The binder covers a mostly helical face of a type II toxin-antitoxin system RelE/ParE family toxin from Coriobacteriia. Leucine and phenylalanine side chains form a hydrophobic patch there, bordered by glutamates, arginines and asparagines. The binder is a helical minibinder of 84 residues.

Target sequence: MEEDSWQLKQIADFFYLLVDGDEASGKDVLQKRFKKDMGALSALYDLIERIDELGYELGTEFAFNTNRFDTIKGTKLSLIEIRRFGKTWRVLTYWSKKRKAFVMLDAFEAHKHKSMNDMLKQVEPLVTHAARLVEDGE

Starting binder sequence: NEEELAGLDAEERNALLDANETDEEKMERIEEFLKRLAKHFKKKGKSVEKLESYIDEVEEDVKEKGLDLELFQELKAAALAVVQ

Predicted starting complex, target first:
Amino acid sequence: MEEDSWQLKQIADFFYLLVDGDEASGKDVLQKRFKKDMGALSALYDLIERIDELGYELGTEFAFNTNRFDTIKGTKLSLIEIRRFGKTWRVLTYWSKKRKAFVMLDAFEAHKHKSMNDMLKQVEPLVTHAARLVEDGE
Amino acid sequence: NEEELAGLDAEERNALLDANETDEEKMERIEEFLKRLAKHFKKKGKSVEKLESYIDEVEEDVKEKGLDLELFQELKAAALAVVQ
């Protein structure tokens, strides 16, 4: 049953990555998606570290005020945007306001042929796992 | 289903305030944010250079919104002085 393989990897005080526990390589979805733009991955980790240093309240205020975070209306998802050299990366996250946690699900380079609906459909199965692990994890 | 937590989160507060604030009120909110940010860095013993890097990103938001950059420079200097 692949559902039991999903885990949360904590990477900062209120940031997590959803990982498939059956991954033998040790590589995560962020390393896979950012393989061709490691500068963008470094920028994502730098942003996460900068937010983590501020704590949840100041950090989320900073991120939203500088337009690094945005919400997707009507969902529990948020976006982290990394903009570099004319390219934009979007990291879809499950945001549990109750648990003060951001769970990164997948990442996509934004360009004309991949719509938000396509990204939402791709992460939809992951949202169920993230919600279970965050909200029901005691 | 929606799990609505009572209270103000940063996204909800920012959207509500931006829609209903004058430029002067926006600068007051920015000043209070910079004061809290500087107090946080002072409490944590973190470098003034790191604080400045956060403030520079807020400065870009001030520019994009067409707010008072000269006033912002005064607020920035005051915030950096707290940590030094």

All structures and outcomes here are computed rather than measured, with each variant judged at its predicted interface. Each step edits the best design so far, called the reference, and is compared with it.

## Step 1: F33R

Given F33R, predicted binding drops sharply. The binder's Phe33, in helix 3, lies against the target's Leu58, Glu61 and Phe62, whereas the arginine variant cannot be placed on the target with confidence. A charge is probably hard to accommodate in this largely hydrophobic spot.

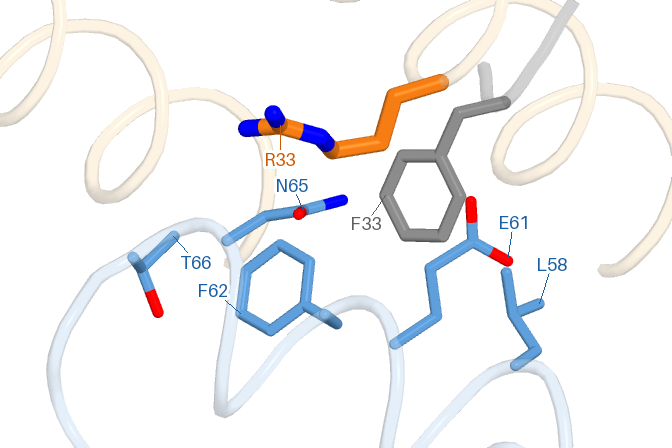
F33R beside target Leu58, Glu61 and Phe62, with the old side chain gray, the new one orange and target residues blue. In every panel, a dashed line is a polar contact in that particular model; the text counts only contacts that most of the models share.

## Step 2: H40N+E57T

By the model's reckoning, H40N+E57T binds about as well as the reference, which stays. In helix 3, Asn40 keeps the histidine's contact with target Leu58 but loses Leu54 and the hydrogen bond to the Glu53 backbone. In helix 4, Thr57 trades salt bridges to target Arg50 and Arg68 for a hydrogen bond to Arg50 and contact with Thr66. The pose shifts and binder Glu60 picks up Arg68, so losses and gains may cancel.

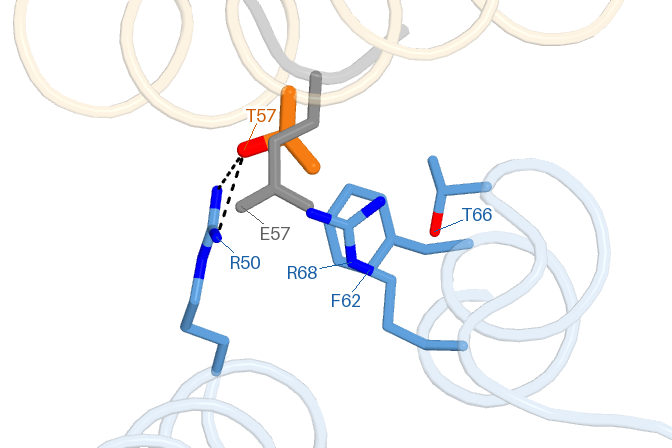
E57T with target Arg50, Phe62, Thr66 and Arg68.

## Step 3: E57L

With E57L, the modelled interaction is reinforced, and the edit is carried forward. Leucine gives up the salt bridges to target Arg50 and Arg68 but stays against Phe62, while binder Glu60 pairs with Arg68. Plausibly leucine suits the aromatic ring, and the lost charge costs little when a neighbour can stand in.

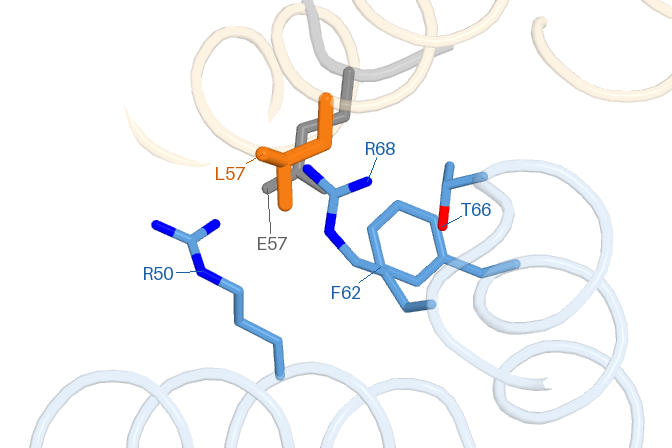
E57L with target Arg50, Phe62, Thr66 and Arg68.

## Step 4: D61N

D61N leaves the design a stronger predicted binder and joins the reference. The binder's Asp61, in helix 4, touches target Thr66 and hydrogen-bonds to Asn67. Asparagine rests along target Asn65, Thr66 and Asn67 and bonds to the Asn65 backbone, while binder Phe33 also reaches Asn65. An amide can donate a hydrogen bond where a carboxylate cannot, which may explain the gain.

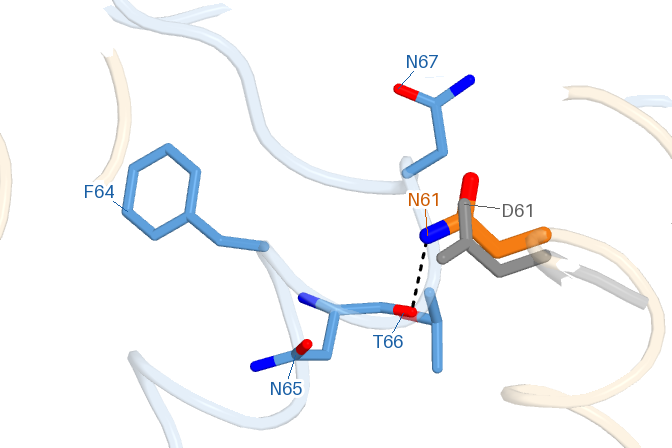
D61N with target Asn65, Thr66 and Asn67.

## Step 5: F33I+Y54W

The F33I+Y54W variant shows reduced binding in the prediction and is set aside. Ile33 no longer reaches target Leu58. Trp54, in helix 4, still meets target Arg50, Leu54 and Phe62, but lacks the tyrosine's hydrogen bond to the Arg50 backbone. The pose shifts, and although new contacts form elsewhere, binder His40 lets go of target Leu54 and the Glu53 backbone. Neither edit can be blamed alone.

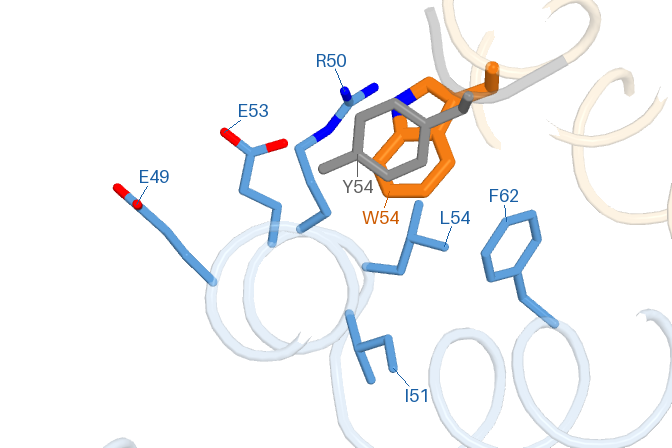
Y54W with target Arg50, Glu53, Leu54 and Phe62.

## Step 6: S53A

The S53A variant's affinity is estimated to be far below that of the reference. The binder's Ser53, in helix 4, hydrogen-bonds to target Arg50, which alanine only grazes. A new salt bridge from binder Glu64 to target Arg83 does not make up the difference. This small hydroxyl appears to matter a great deal, and the serine stays.

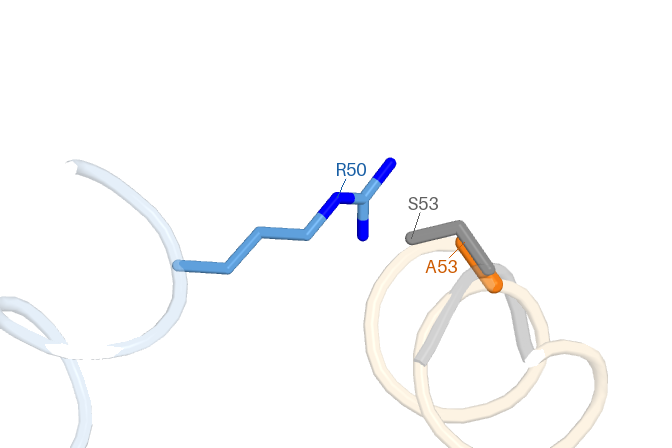
S53A with target Arg50.

## Step 7: R36K

Given R36K, computed binding stays about level, and the reference is unchanged. At this helix 3 position, lysine preserves the arginine's salt bridge to target Glu61 and adds contact with Leu58. One long, positive side chain seems to serve as well as the other.

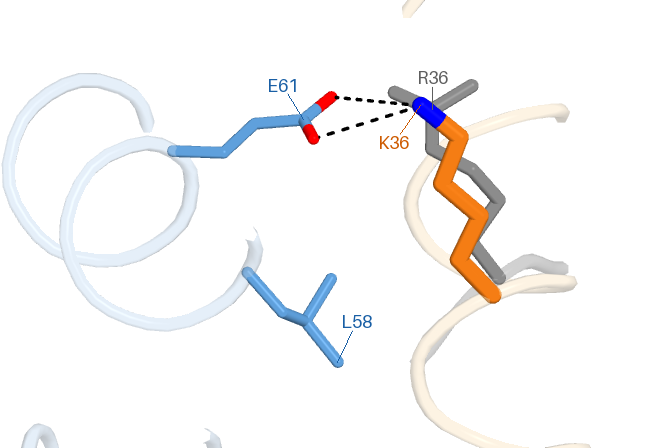
R36K with target Leu58 and Glu61.

## Step 8: Y54G

The model rates Y54G a far weaker binder than the reference, so the tyrosine stays. The binder's Tyr54 nestles among target Arg50, Glu53, Leu54 and Phe62 and bonds to the Arg50 backbone. With glycine, no reliable binding arrangement emerges. Removing the ring probably hollows out the interface, and glycine may also loosen helix 4.

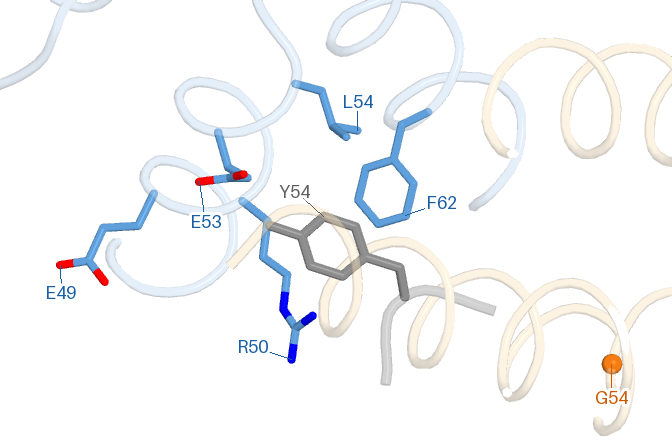
Y54G, laid onto the earlier design's pose, with target Arg50, Glu53, Leu54 and Phe62.

## Step 9: F33R

With F33R, now on top of E57L+D61N, the predicted interaction is badly undermined, and the edit is dropped. Arginine touches only target Asn65, abandoning Leu58, Glu61 and Phe62, and forms no salt bridge with that glutamate. The disturbance reaches helix 4, where binder Ser53 and Asn61 lose their hydrogen bonds to the target. A nearby opposite charge is evidently no guarantee of pairing.

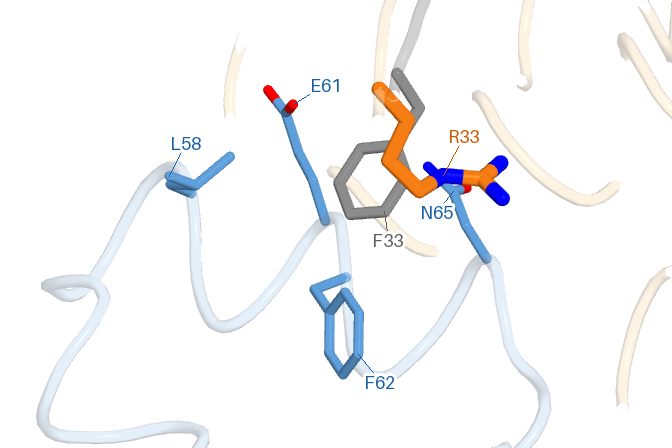
F33R with target Leu58, Glu61, Phe62 and Asn65.

## Step 10: F41L

F41L leaves the design an about equally good binder in the model and is not adopted. Like the phenylalanine, Leu41 in helix 3 covers target Leu54, and it also touches Glu53. Binder His40 gains a hydrogen bond to the backbone of target Leu54. A nonpolar side chain seems sufficient here, with or without a ring.

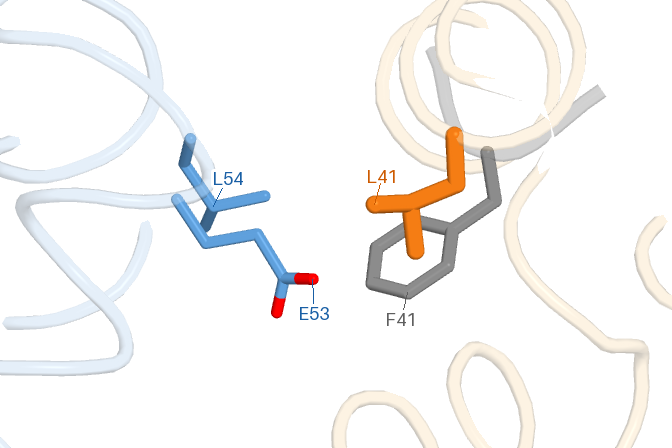
F41L with target Glu53 and Leu54.

## Step 11: F41Y

The F41Y variant shows greatly reduced predicted binding and is discarded. Tyrosine meets target Leu54 just as phenylalanine does, but the binder settles in a different position. The contacts do not explain so large a loss, though the added hydroxyl may be difficult to house.

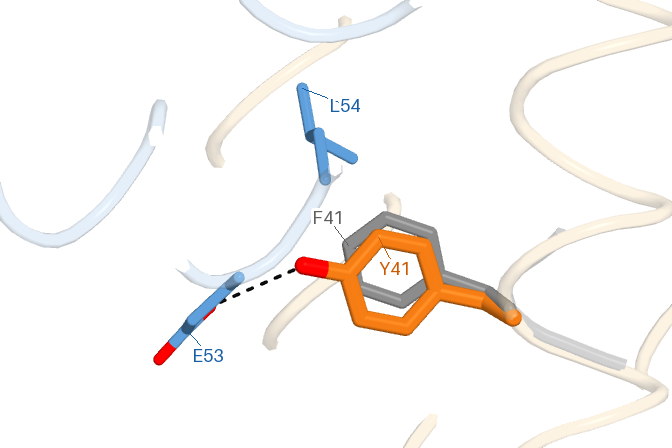
F41Y with target Glu53 and Leu54.

## Step 12: D18Q

The D18Q variant's affinity is estimated to be higher than that of the reference, which it replaces. Neither aspartate nor glutamine at this helix 2 position holds a consistent contact with the target in this comparison, so the contacts offer no explanation. Removing a negative charge from an acidic binder might help indirectly.

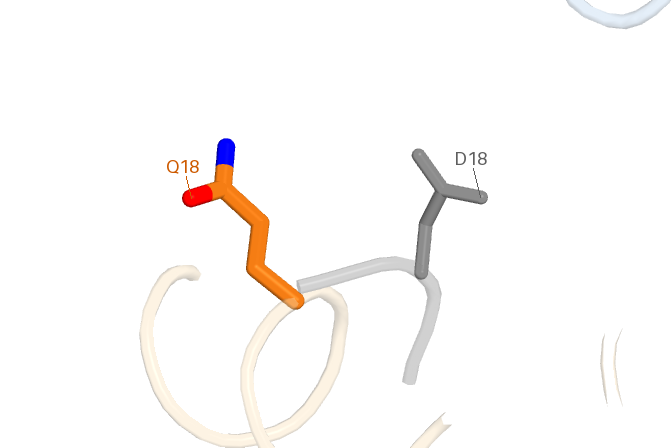
D18Q, with no target residue close enough to be drawn.

## Step 13: L57D+K63E

Given L57D+K63E, predicted binding falls steeply, and neither edit is kept. Asp57 forms salt bridges to target Arg50 and Arg68 and still touches Phe62, while binder position 63, also in helix 4, has no lasting target contact before or after. The pose shifts, separating binder Glu60 from target Arg68, binder Lys46 from target Glu53, and binder Asn61 from its packing against target Asn65. The cost cannot be divided between the edits from this pair alone.

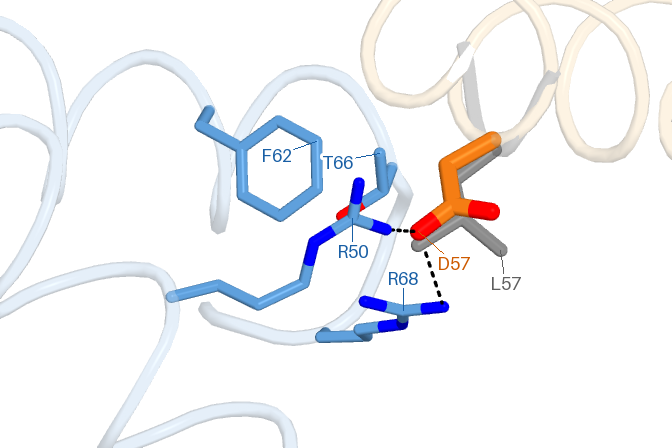
L57D with target Arg50, Phe62, Thr66 and Arg68.

## Step 14: R36A

By the model's reckoning, R36A binds about as well as the reference, which keeps its arginine. Alanine forfeits the salt bridge to target Glu61 and merely brushes Leu58. Meanwhile binder Glu12 reaches target Trp95, and binder Gln18 reaches target Phe64. Either the bridge is worth little or these helix 2 contacts offset its loss.

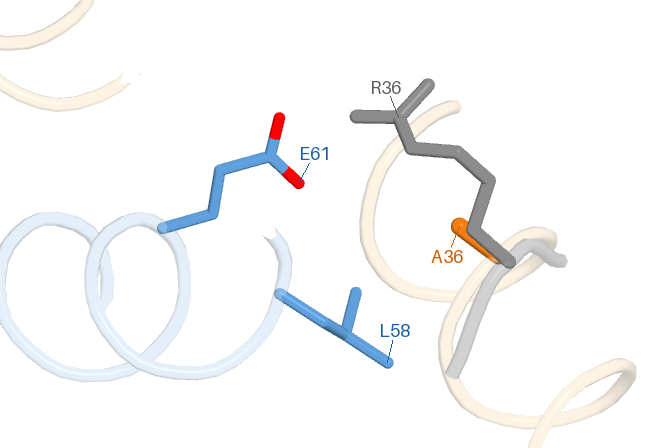
R36A with target Leu58 and Glu61.

## Step 15: E11V+F33H

With E11V+F33H, the computed interaction is strengthened, and both edits are carried forward. In the reference, Glu11 of helix 2 has no settled partner, whereas valine tucks against target Phe64, Trp95 and Phe102. Nearby, binder Asp9 gains target Tyr56 and Trp95. His33 gives up target Leu58 but keeps a ring against Glu61, Phe62 and Asn65 and adds a hydrogen bond to Glu61. Both changes make chemical sense, but neither is tested alone, so the credit goes to the pair.

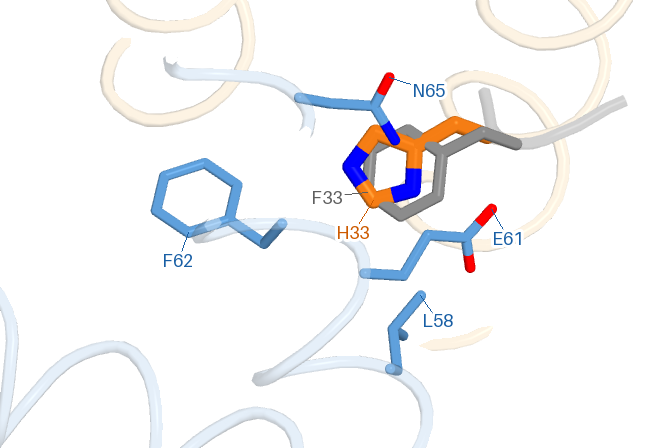
F33H with target Leu58, Glu61, Phe62 and Asn65.

## Step 16: L57D

L57D leaves predicted binding about where it was, and the leucine stays. Aspartate keeps target Phe62, loses Thr66 and bridges to Arg50 and Arg68. Against those bridges, it sits near the like charge of target Asp46, and binder Glu60 loses Arg68, so the effects may balance. The loss in step 13 may therefore owe something to K63E or the combination, although the reference has changed since then.

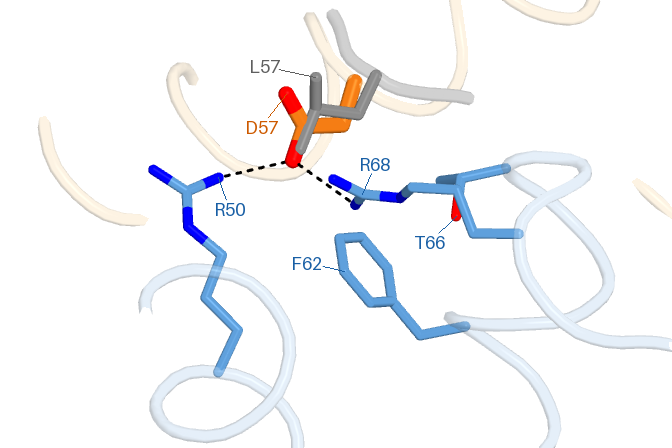
L57D with target Arg50, Phe62, Thr66 and Arg68.

## Step 17: R29S

The R29S variant shows essentially unchanged binding in the prediction and is not taken up. The binder's Arg29, in helix 3, hydrogen-bonds to target Asn65, while serine makes no persistent contact. That bond probably adds little, as is common when water can replace a flexible polar partner.

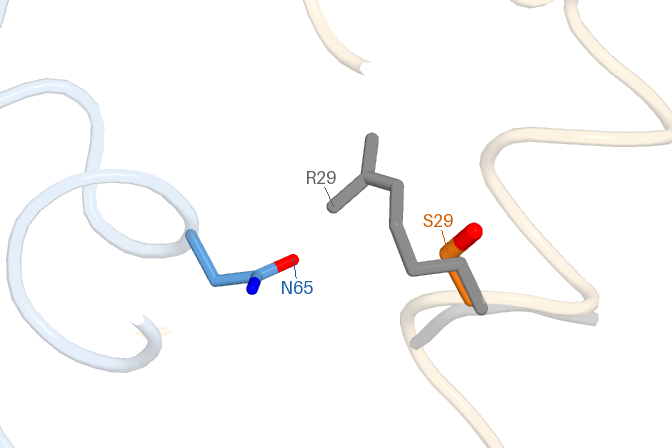
R29S with target Asn65.

## What the target wants

The best design overall carries E11V+D18Q+F33H+E57L+D61N. It is predicted to bind far better than the start, with a confidently modelled interface.

Final binder sequence: NEEELAGLDAVERNALLQANETDEEKMERIEEHLKRLAKHFKKKGKSVEKLESYIDLVEENVKEKGLDLELFQELKAAALAVVQ

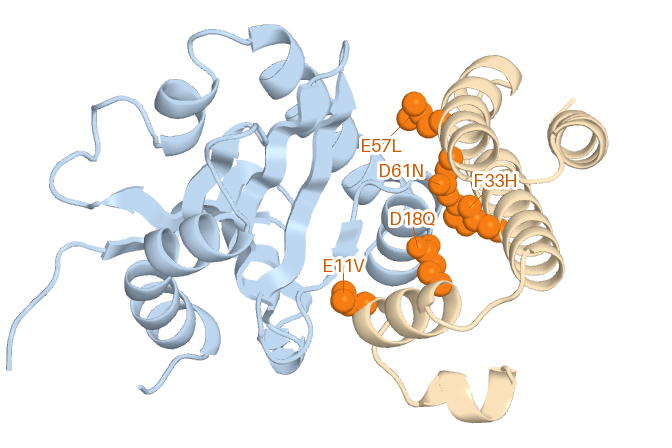
The whole final complex, with the target pale blue, the binder pale orange and side chains that differ from the start as orange spheres.

The predictions favor a binder that covers target Leu54, Leu58 and Phe62 with rings and nonpolar side chains. On the binder, that means tyrosine at 54, phenylalanine or leucine at 41, and a ring at 33, either phenylalanine or histidine. Histidine does well together with Val11, which extends the interface onto target Phe64, Trp95 and Phe102.

Around this core, they favor binder Ser53 bonded to target Arg50, binder Asn61 bonded to the target's Asn65 backbone, and glutamine over aspartate at binder position 18, which reaches target Phe64 in the final model. Leucine is preferred to glutamate at binder position 57, though aspartate matches it in the final background. The binder's Arg29 and Arg36 each appear dispensable.

The changes to avoid in the binder are arginine at 33, tyrosine at 41, alanine at 53 and glycine at 54, along with the pairs F33I+Y54W and L57D+K63E.